# Designing a minibinder against a Hepatospora eriocheir protein

The target was an FAD/NAD(P)-binding domain-containing protein from Hepatospora eriocheir, or possibly one domain of it. Its site combined strands, loops and short helical stretches.

Target sequence: MIVLVGNSPATTICAIYLKTANKKVFVIRDDSELGYKTTVLPGYKGTQSEYNNECFRQAINIVGEENYLECKSTEIVVGEKNIIVNNRKIDFNLLVVDSHETYQINDKNIISVVNFMKDHEGLTDEVYNEAIILASMGCKIAYMIKEMKIE

Starting binder, 75 residues: SKSFSPEKKKEIRELFVEFLKEEGVSAKNFEKKPPSMIEDEEFKRLFKSFANVAKESKSKKSKETIERIEKLINQ

Modelled complex:
Amino acid sequence: MIVLVGNSPATTICAIYLKTANKKVFVIRDDSELGYKTTVLPGYKGTQSEYNNECFRQAINIVGEENYLECKSTEIVVGEKNIIVNNRKIDFNLLVVDSHETYQINDKNIISVVNFMKDHEGLTDEVYNEAIILASMGCKIAYMIKEMKIE
Amino acid sequence: SKSFSPEKKKEIRELFVEFLKEEGVSAKNFEKKPPSMIEDEEFKRLFKSFANVAKESKSKKSKETIERIEKLINQ
């Protein structure tokens, strides 16, 4: 089971790619906020926020409604191998979060999109809040996870 | 309904930590969170969530801890 927690295209795109690779995924949309640098996404007729919402609608369709929850970050309890969210305890082999700082977590079974961007982009957050960049990070993280051969 | 006192918030949070340990949830970030920063409605929602987890739990201690929390929340 791979649990993904976030409110960004990184969360949804990662989940879609993992699901199409036949991984067990569970998606939790939290209330973390993305401060987009622009309201427009070139090549898309809507705002970056509208793009994010469409990504969530598509992710829900692909992972199934039974594998999706919405919950405030303050009401989510993240453990090392499990998460309590919205009346459920969910065990995971791997957790993907938009930011480790939201939950103040640091563990080998936890991938932080923010940390991944720093490690692969060599930069601190200059483009962190661009929806297309976050979507690309979600895709890259999904390919990295497929190479880990998680059982 | 009346606000939780700081003392009551501390007691509830300690029982929440006990419940998490009994359920095998090692959540260091939750254990460090000051009780005063948790809103009354957040306590109630966490209690509801934990109570539902306890219904499916094999742990008798988890169920007992939830009953103690319920008593504190409802007086």
């Amino acid at each position: 089971m791979i649990v993904l927690v976030g409110n960004s295209p990184a969360t949804t795109i990662c989940a879609i790619y993992l699901k199409t690779a036949n991984k067990k995924v569970f998606v939790i949309r939290d209330d973390s906020e993305l401060g987009y640098k622009t309201t427009v996404l070139p090549g898309y007729k809507g705002t970056q926020s509208e793009y994010n919402n469409e990504c969530f609608r598509q992710a829900i369709n692909i992972v199934g409604e039974e594998n999706y929850l919405e919950c405030k970050s303050t009401e989510i309890v993240v453990g090392e191998k499990n998460i309590i969210v919205n009346n459920r305890k969910i065990d995971f082999n791997l957790l993907v979060v938009d930011s480790h700082e939201t939950y103040q977590i640091n563990d080998k079974n936890i991938i932080s999109v923010v940390n991944f961007m720093k490690d692969h982009e060599g930069l601190t957050d200059e483009v962190y809040n661009e929806a297309i960049i976050l979507a690309s990070m979600g895709c890259k993280i999904a390919y990295m996870i497929k190479e880990m051969k998680i059982e | 309904s009346k606000s939780f006192s700081p003392e009551k918030k501390k007691e509830i949070r300690e029982l929440f930590v006990e419940f998490l340990k009994e359920e095998g949830v090692s959540a260091k970030n939750f254990e460090k969170k000051p009780p005063s920063m948790i809103e009354d409605e957040e306590f109630k929602r966490l209690f509801k969530s934990f109570a539902n987890v306890a219904k499916e739990s094999k742990s008798k201690k988890s169920k007992e801890t939830i009953e103690r929390i319920e008593k504190l929340i409802n007086q």

The site spanned much of target S73 to K89, plus Y103 to I105. Every structure below was computed, and every gain, loss or tie was an estimate rather than a measurement. Each design was built on the running best and compared with it, and all replacements were in the binder.

## Around target T74 and V77

The first design combined K to E at position 10, N to S at 29, K to R at 33 and E to L at 42. K10 had no steady target contact, while N29 packed against target Y103 and Q104 and hydrogen-bonded to the Y103 backbone. K33 grazed target T74, and E42 rested against it. The predicted binding outlook was positive, and this became the running best.

R33 now hydrogen-bonded to the target T74 backbone, L42 lay against T74 and E75, S29 made only light contact, and E10 made nothing steady. Arginine's new bond plausibly helped, but no single replacement could take the credit.

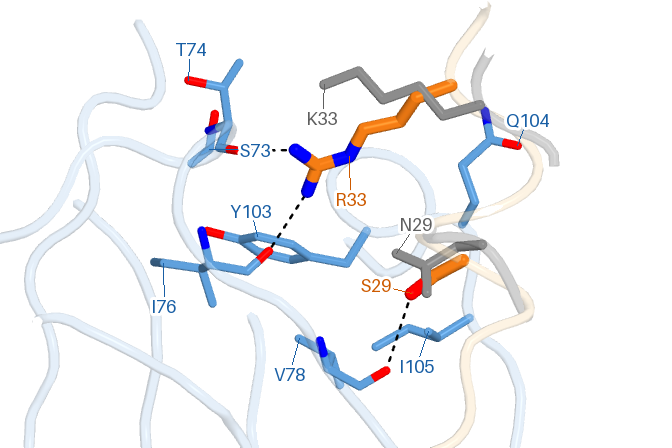
N to S at 29 and K to R at 33 near target T74, Y103 and Q104, with old side chains gray, new ones orange and target residues blue. These views use one predicted model apiece and draw its polar contacts as dashes; a bond that most other predictions lack is treated as absent in the text.

Next came S to Y at position 29 in helix 2, where serine brushed target V78 and Y103 to I105. This sequence was predicted to bind about as tightly, so serine stayed. Tyrosine reached target T74 and V77 and bonded to the T74 backbone, but binder R33 lost its own bond there, and L42 and L46 lost their packing against target E75. The gains and losses may have cancelled.

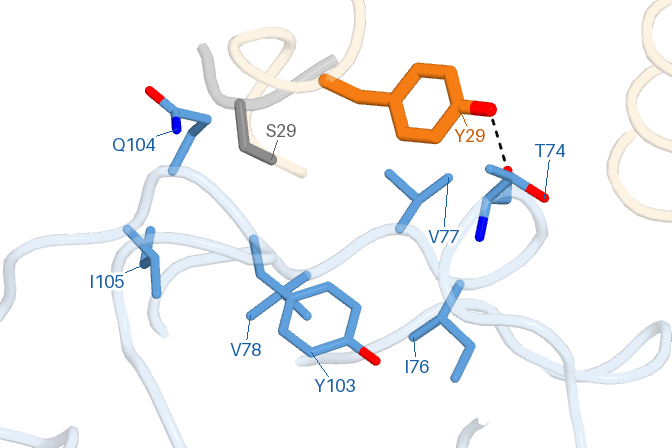
S to Y at 29, with target T74, V77 and Y103.

R to Q at position 33 changed the loop residue that lay against target T74 and bonded to its backbone. The computed verdict was strongly detrimental, and no reliable bound arrangement emerged. Glutamine can donate hydrogen bonds, but perhaps lacked the necessary reach or charge.

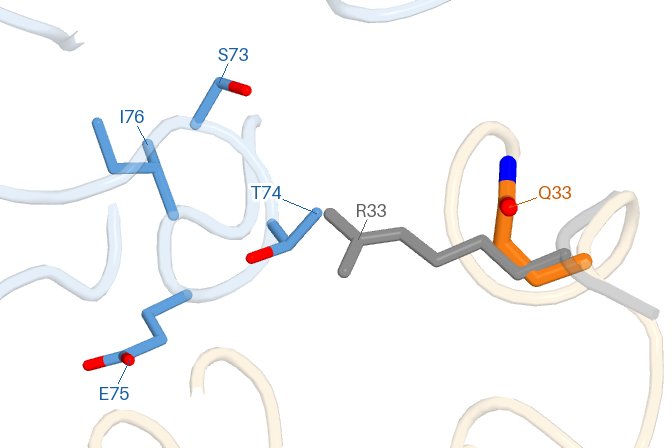
R to Q at 33, overlaid on the earlier pose beside target S73 to I76.

L to M at position 20 altered helix 1 where it touched target V77. The predicted outlook was sharply negative, and the binder could not be placed with confidence. Methionine is also hydrophobic, so leucine's branched shape may have mattered.

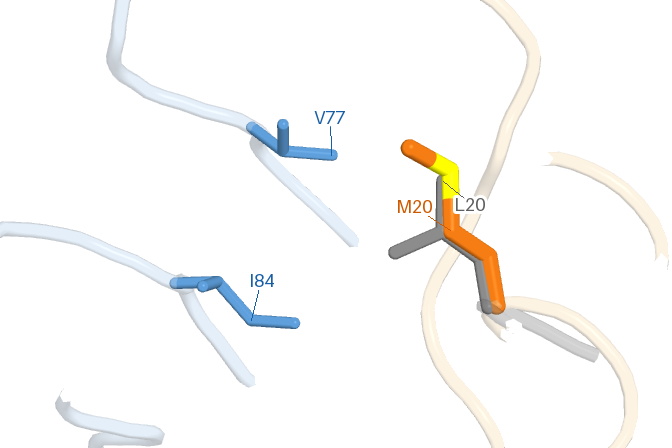
L to M at 20, with target V77 and I84.

R to S at position 33 put a small polar residue where arginine had bonded to target T74. This sequence was expected to bind far more loosely, and its placement was uncertain. Serine was probably too short to span the gap.

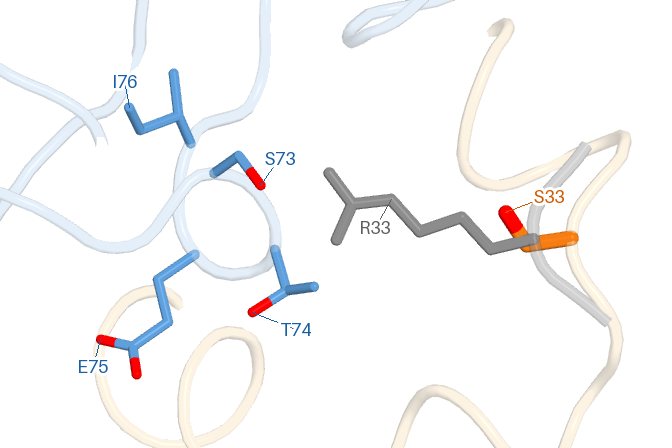
R to S at 33, overlaid on the earlier pose beside target S73 to I76.

## From target K89 back to T74

E to I at position 23 replaced a helix 1 residue that held target K89 through both a salt bridge and a backbone hydrogen bond. The modelled verdict was heavily detrimental, with no dependable complex. Isoleucine cannot pair with lysine's charge, which likely contributed.

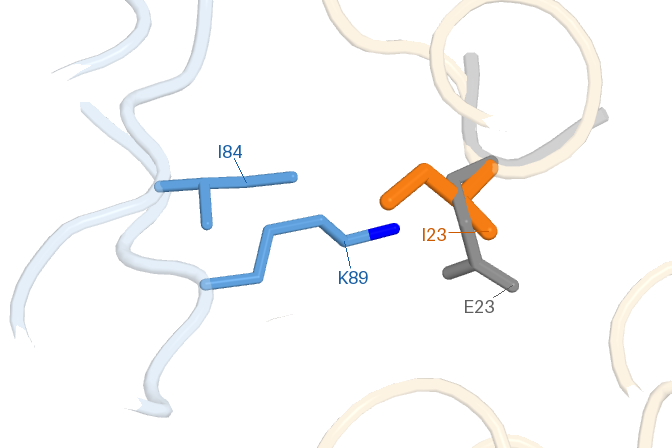
E to I at 23, overlaid on the earlier pose near target I84 and K89.

R to F at position 33 exchanged the arginine on target T74 for an aromatic ring. The computed outlook was very negative, and the binding geometry remained unresolved. Phenylalanine's side chain donates no hydrogen bond, and bulk alone apparently could not substitute.

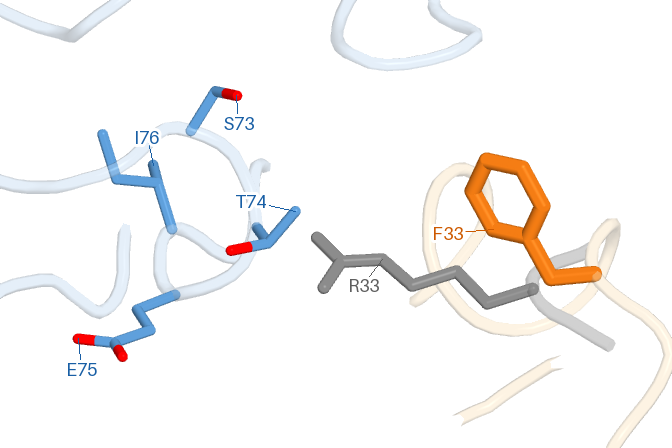
R to F at 33, with target S73 to I76.

Another design combined E to D at position 23, G to T at 24, V to H at 25 and V to W at 53. E23 had paired with target K89, and the G24 backbone had bonded to target N82. V25 had rested on target N82 and I84, and V53 on target R88.

Predicted binding was much looser, without a trustworthy structure. A shorter acid, a less flexible loop or crowding by the larger rings could each have hurt, but their effects could not be separated.

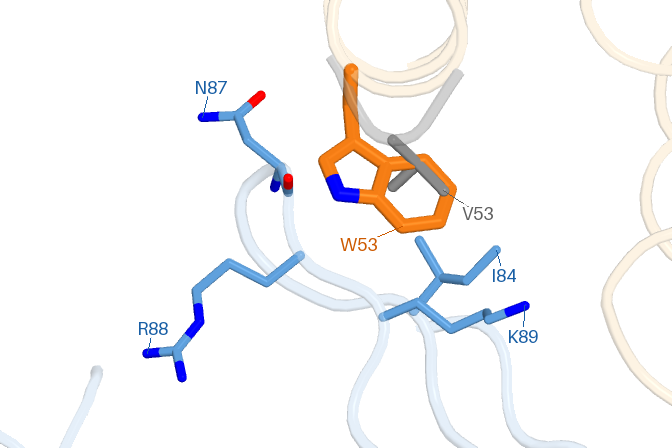
V to W at 53, overlaid on the earlier pose near target I84 and N87 to K89.

L to Q at position 20 made the side chain against target V77 polar. The computed verdict was severely detrimental, and no convincing docking emerged. An amide was presumably a poor partner for valine's nonpolar surface.

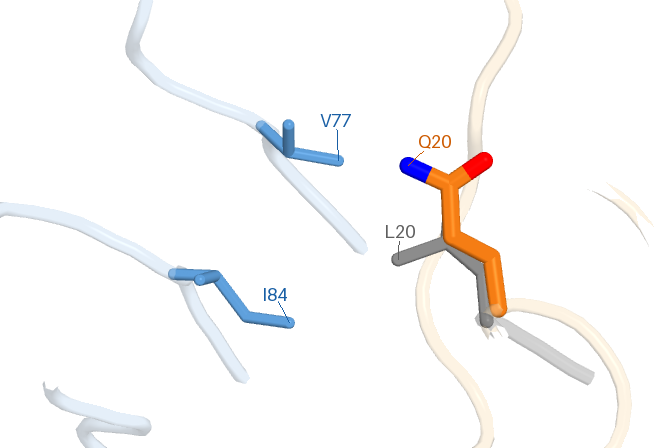
L to Q at 20, with target V77 and I84.

R to H at position 33 placed an imidazole where arginine had gripped target T74. The predicted outlook was negative. Histidine kept no steady target contact, again suggesting that arginine's reach mattered. The contacts did not explain why it cost less than glutamine, serine or phenylalanine.

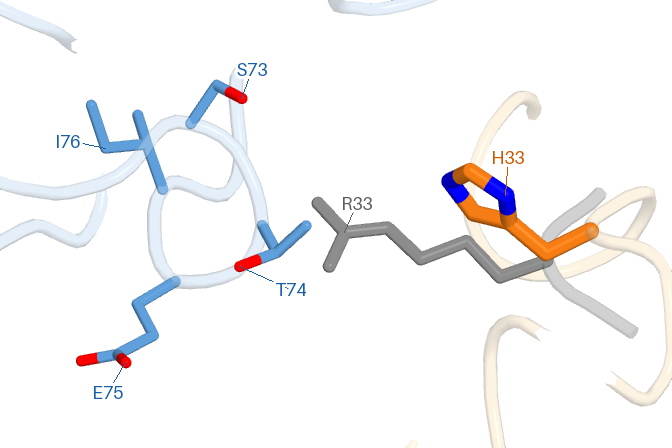
R to H at 33, with target S73 to I76.

## The target's V77 to E80 loop and N87 to K89

The next design carried S to F at position 26, S to M at 29, S to I at 49 and N to I at 52. S26 and S29 had skimmed the target around V78. In helix 3, S49 had hydrogen-bonded to the target N87 backbone, and N52 had bonded to and packed against that same residue.

The sequence was modelled as binding far more loosely, with no clear pose. Larger, greasier side chains may have crowded the loop or sacrificed hydrogen bonds, though none could be blamed individually.

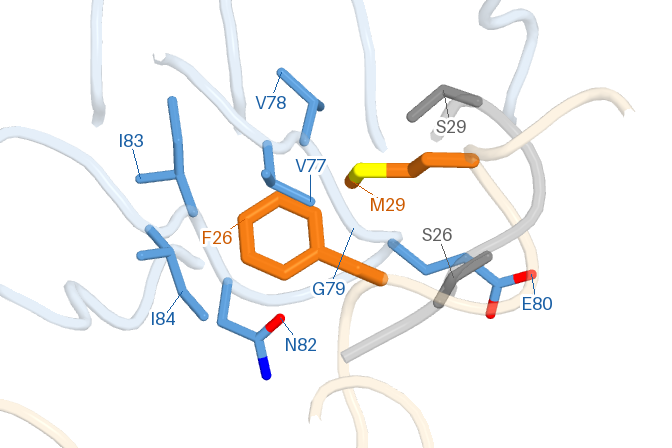
S to F at 26 and S to M at 29, overlaid on the earlier pose near target V77 to E80.

E to Q at position 23 neutralized the salt-bridge partner of target K89 while preserving its size. The computed verdict was detrimental. The backbone hydrogen bond survived and the salt bridge disappeared, suggesting that the charge itself was useful.

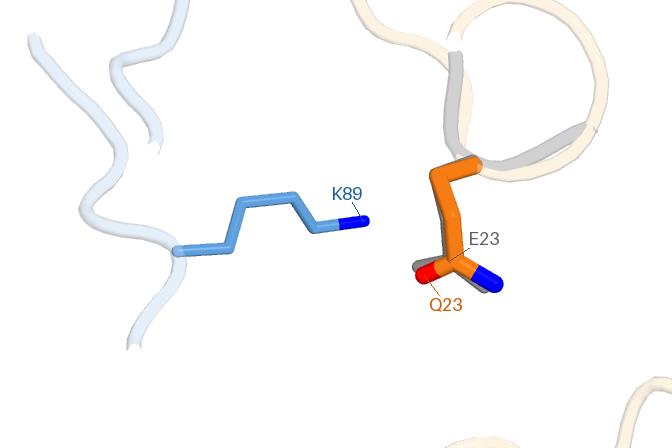
E to Q at 23, with target K89.

N to G at position 52 removed the side chain that touched and hydrogen-bonded to target N87. The predicted outlook was positive, and the design became the running best. Glycine only grazed N87, while binder S26 regained packing against target E80 and V25 lost it against N82. Removing bulk may have let the binder settle differently, although the contacts gave no clear explanation.

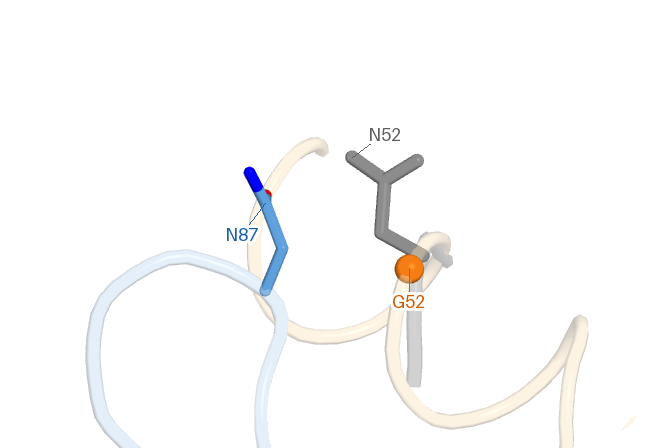
N to G at 52, with target N87.

With G52 carried forward, V to E at position 53 introduced an acid where valine had nestled against target I84, R88 and K89. This sequence was predicted to bind much more loosely, and no credible arrangement was found. Despite the nearby positive charges, the spot probably needed nonpolar contact with isoleucine and the hydrocarbon stems of arginine and lysine.

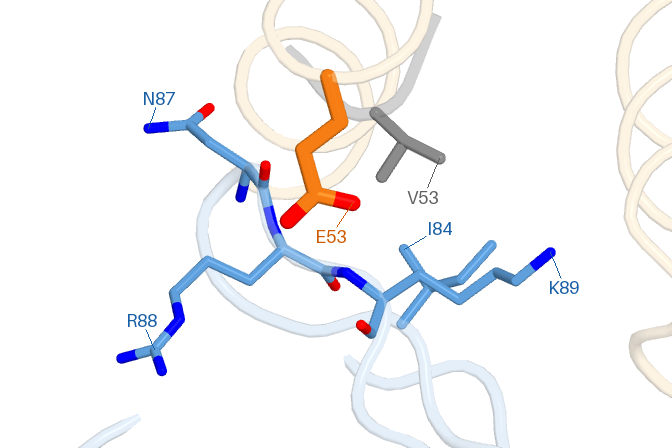
V to E at 53, overlaid on the earlier pose near target I84, R88 and K89.

## Binder helices 1 and 3

L to W at position 20 enlarged the residue resting on target V77. The modelled verdict was strongly detrimental, with the binder's position left in doubt. Together with methionine and glutamine, tryptophan suggested a space closely fitted to leucine.

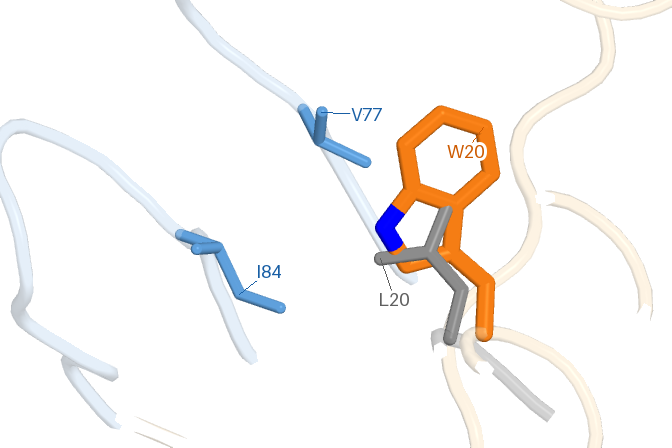
L to W at 20, with target V77 and I84.

F to M at position 43 changed a helix 3 residue with no steady target contact. The predicted outlook was strongly positive, making this the running best.

Methionine made no steady contact either, but other binder residues shifted. S29 traded a hydrogen bond to the target Y103 backbone for one to the V78 backbone, K32 packed against target Q104, and R33 added a bond to the target I76 backbone. The more flexible side chain may have adjusted the binder's internal packing and so repositioned helix 2 and its adjoining loop.

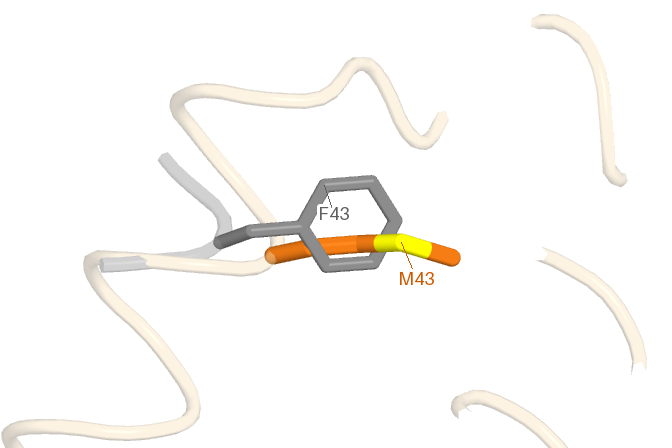
F to M at 43, with no target residue close enough to be drawn.

## The whole interface

That last design was the overall best, with a confidently modelled interface and far better predicted binding than the start. It carried E10, S29, R33, L42, M43 and G52.

Final binder: SKSFSPEKKEEIRELFVEFLKEEGVSAKSFEKRPPSMIEDELMKRLFKSFAGVAKESKSKKSKETIERIEKLINQ

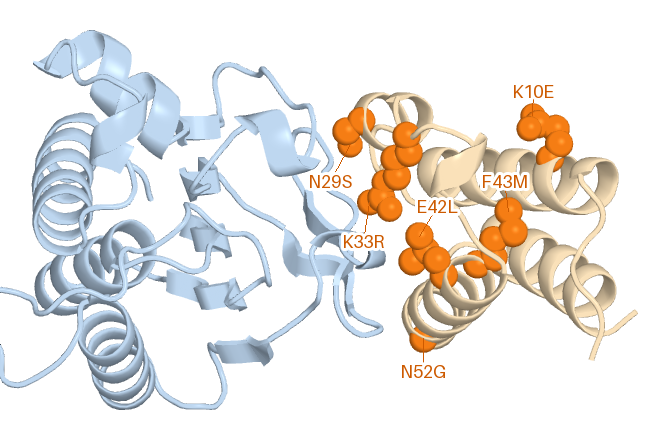
The final complex, with the target pale blue, the binder pale orange and side chains that differ from the start as orange spheres.

The predictions favored a nonpolar center, with binder L20, F30 and F50 on target V77, and binder V25, F50 and V53 on target I84. Of these, only L20 and V53 were probed individually. Around that center they favored glutamate at 23 to pair with target K89, and arginine at 33 to reach the target T74 and I76 backbone. Salt bridges from binder K28 to target E80 and binder R45 to target E75 were present but untested.

The predictions also preferred glycine to asparagine at 52 and methionine to phenylalanine at 43, though neither new residue gripped the target. They argued against changing leucine's shape or polarity at 20, neutralizing 23, giving up arginine at 33, or placing an acid at 53 merely because basic residues lay nearby.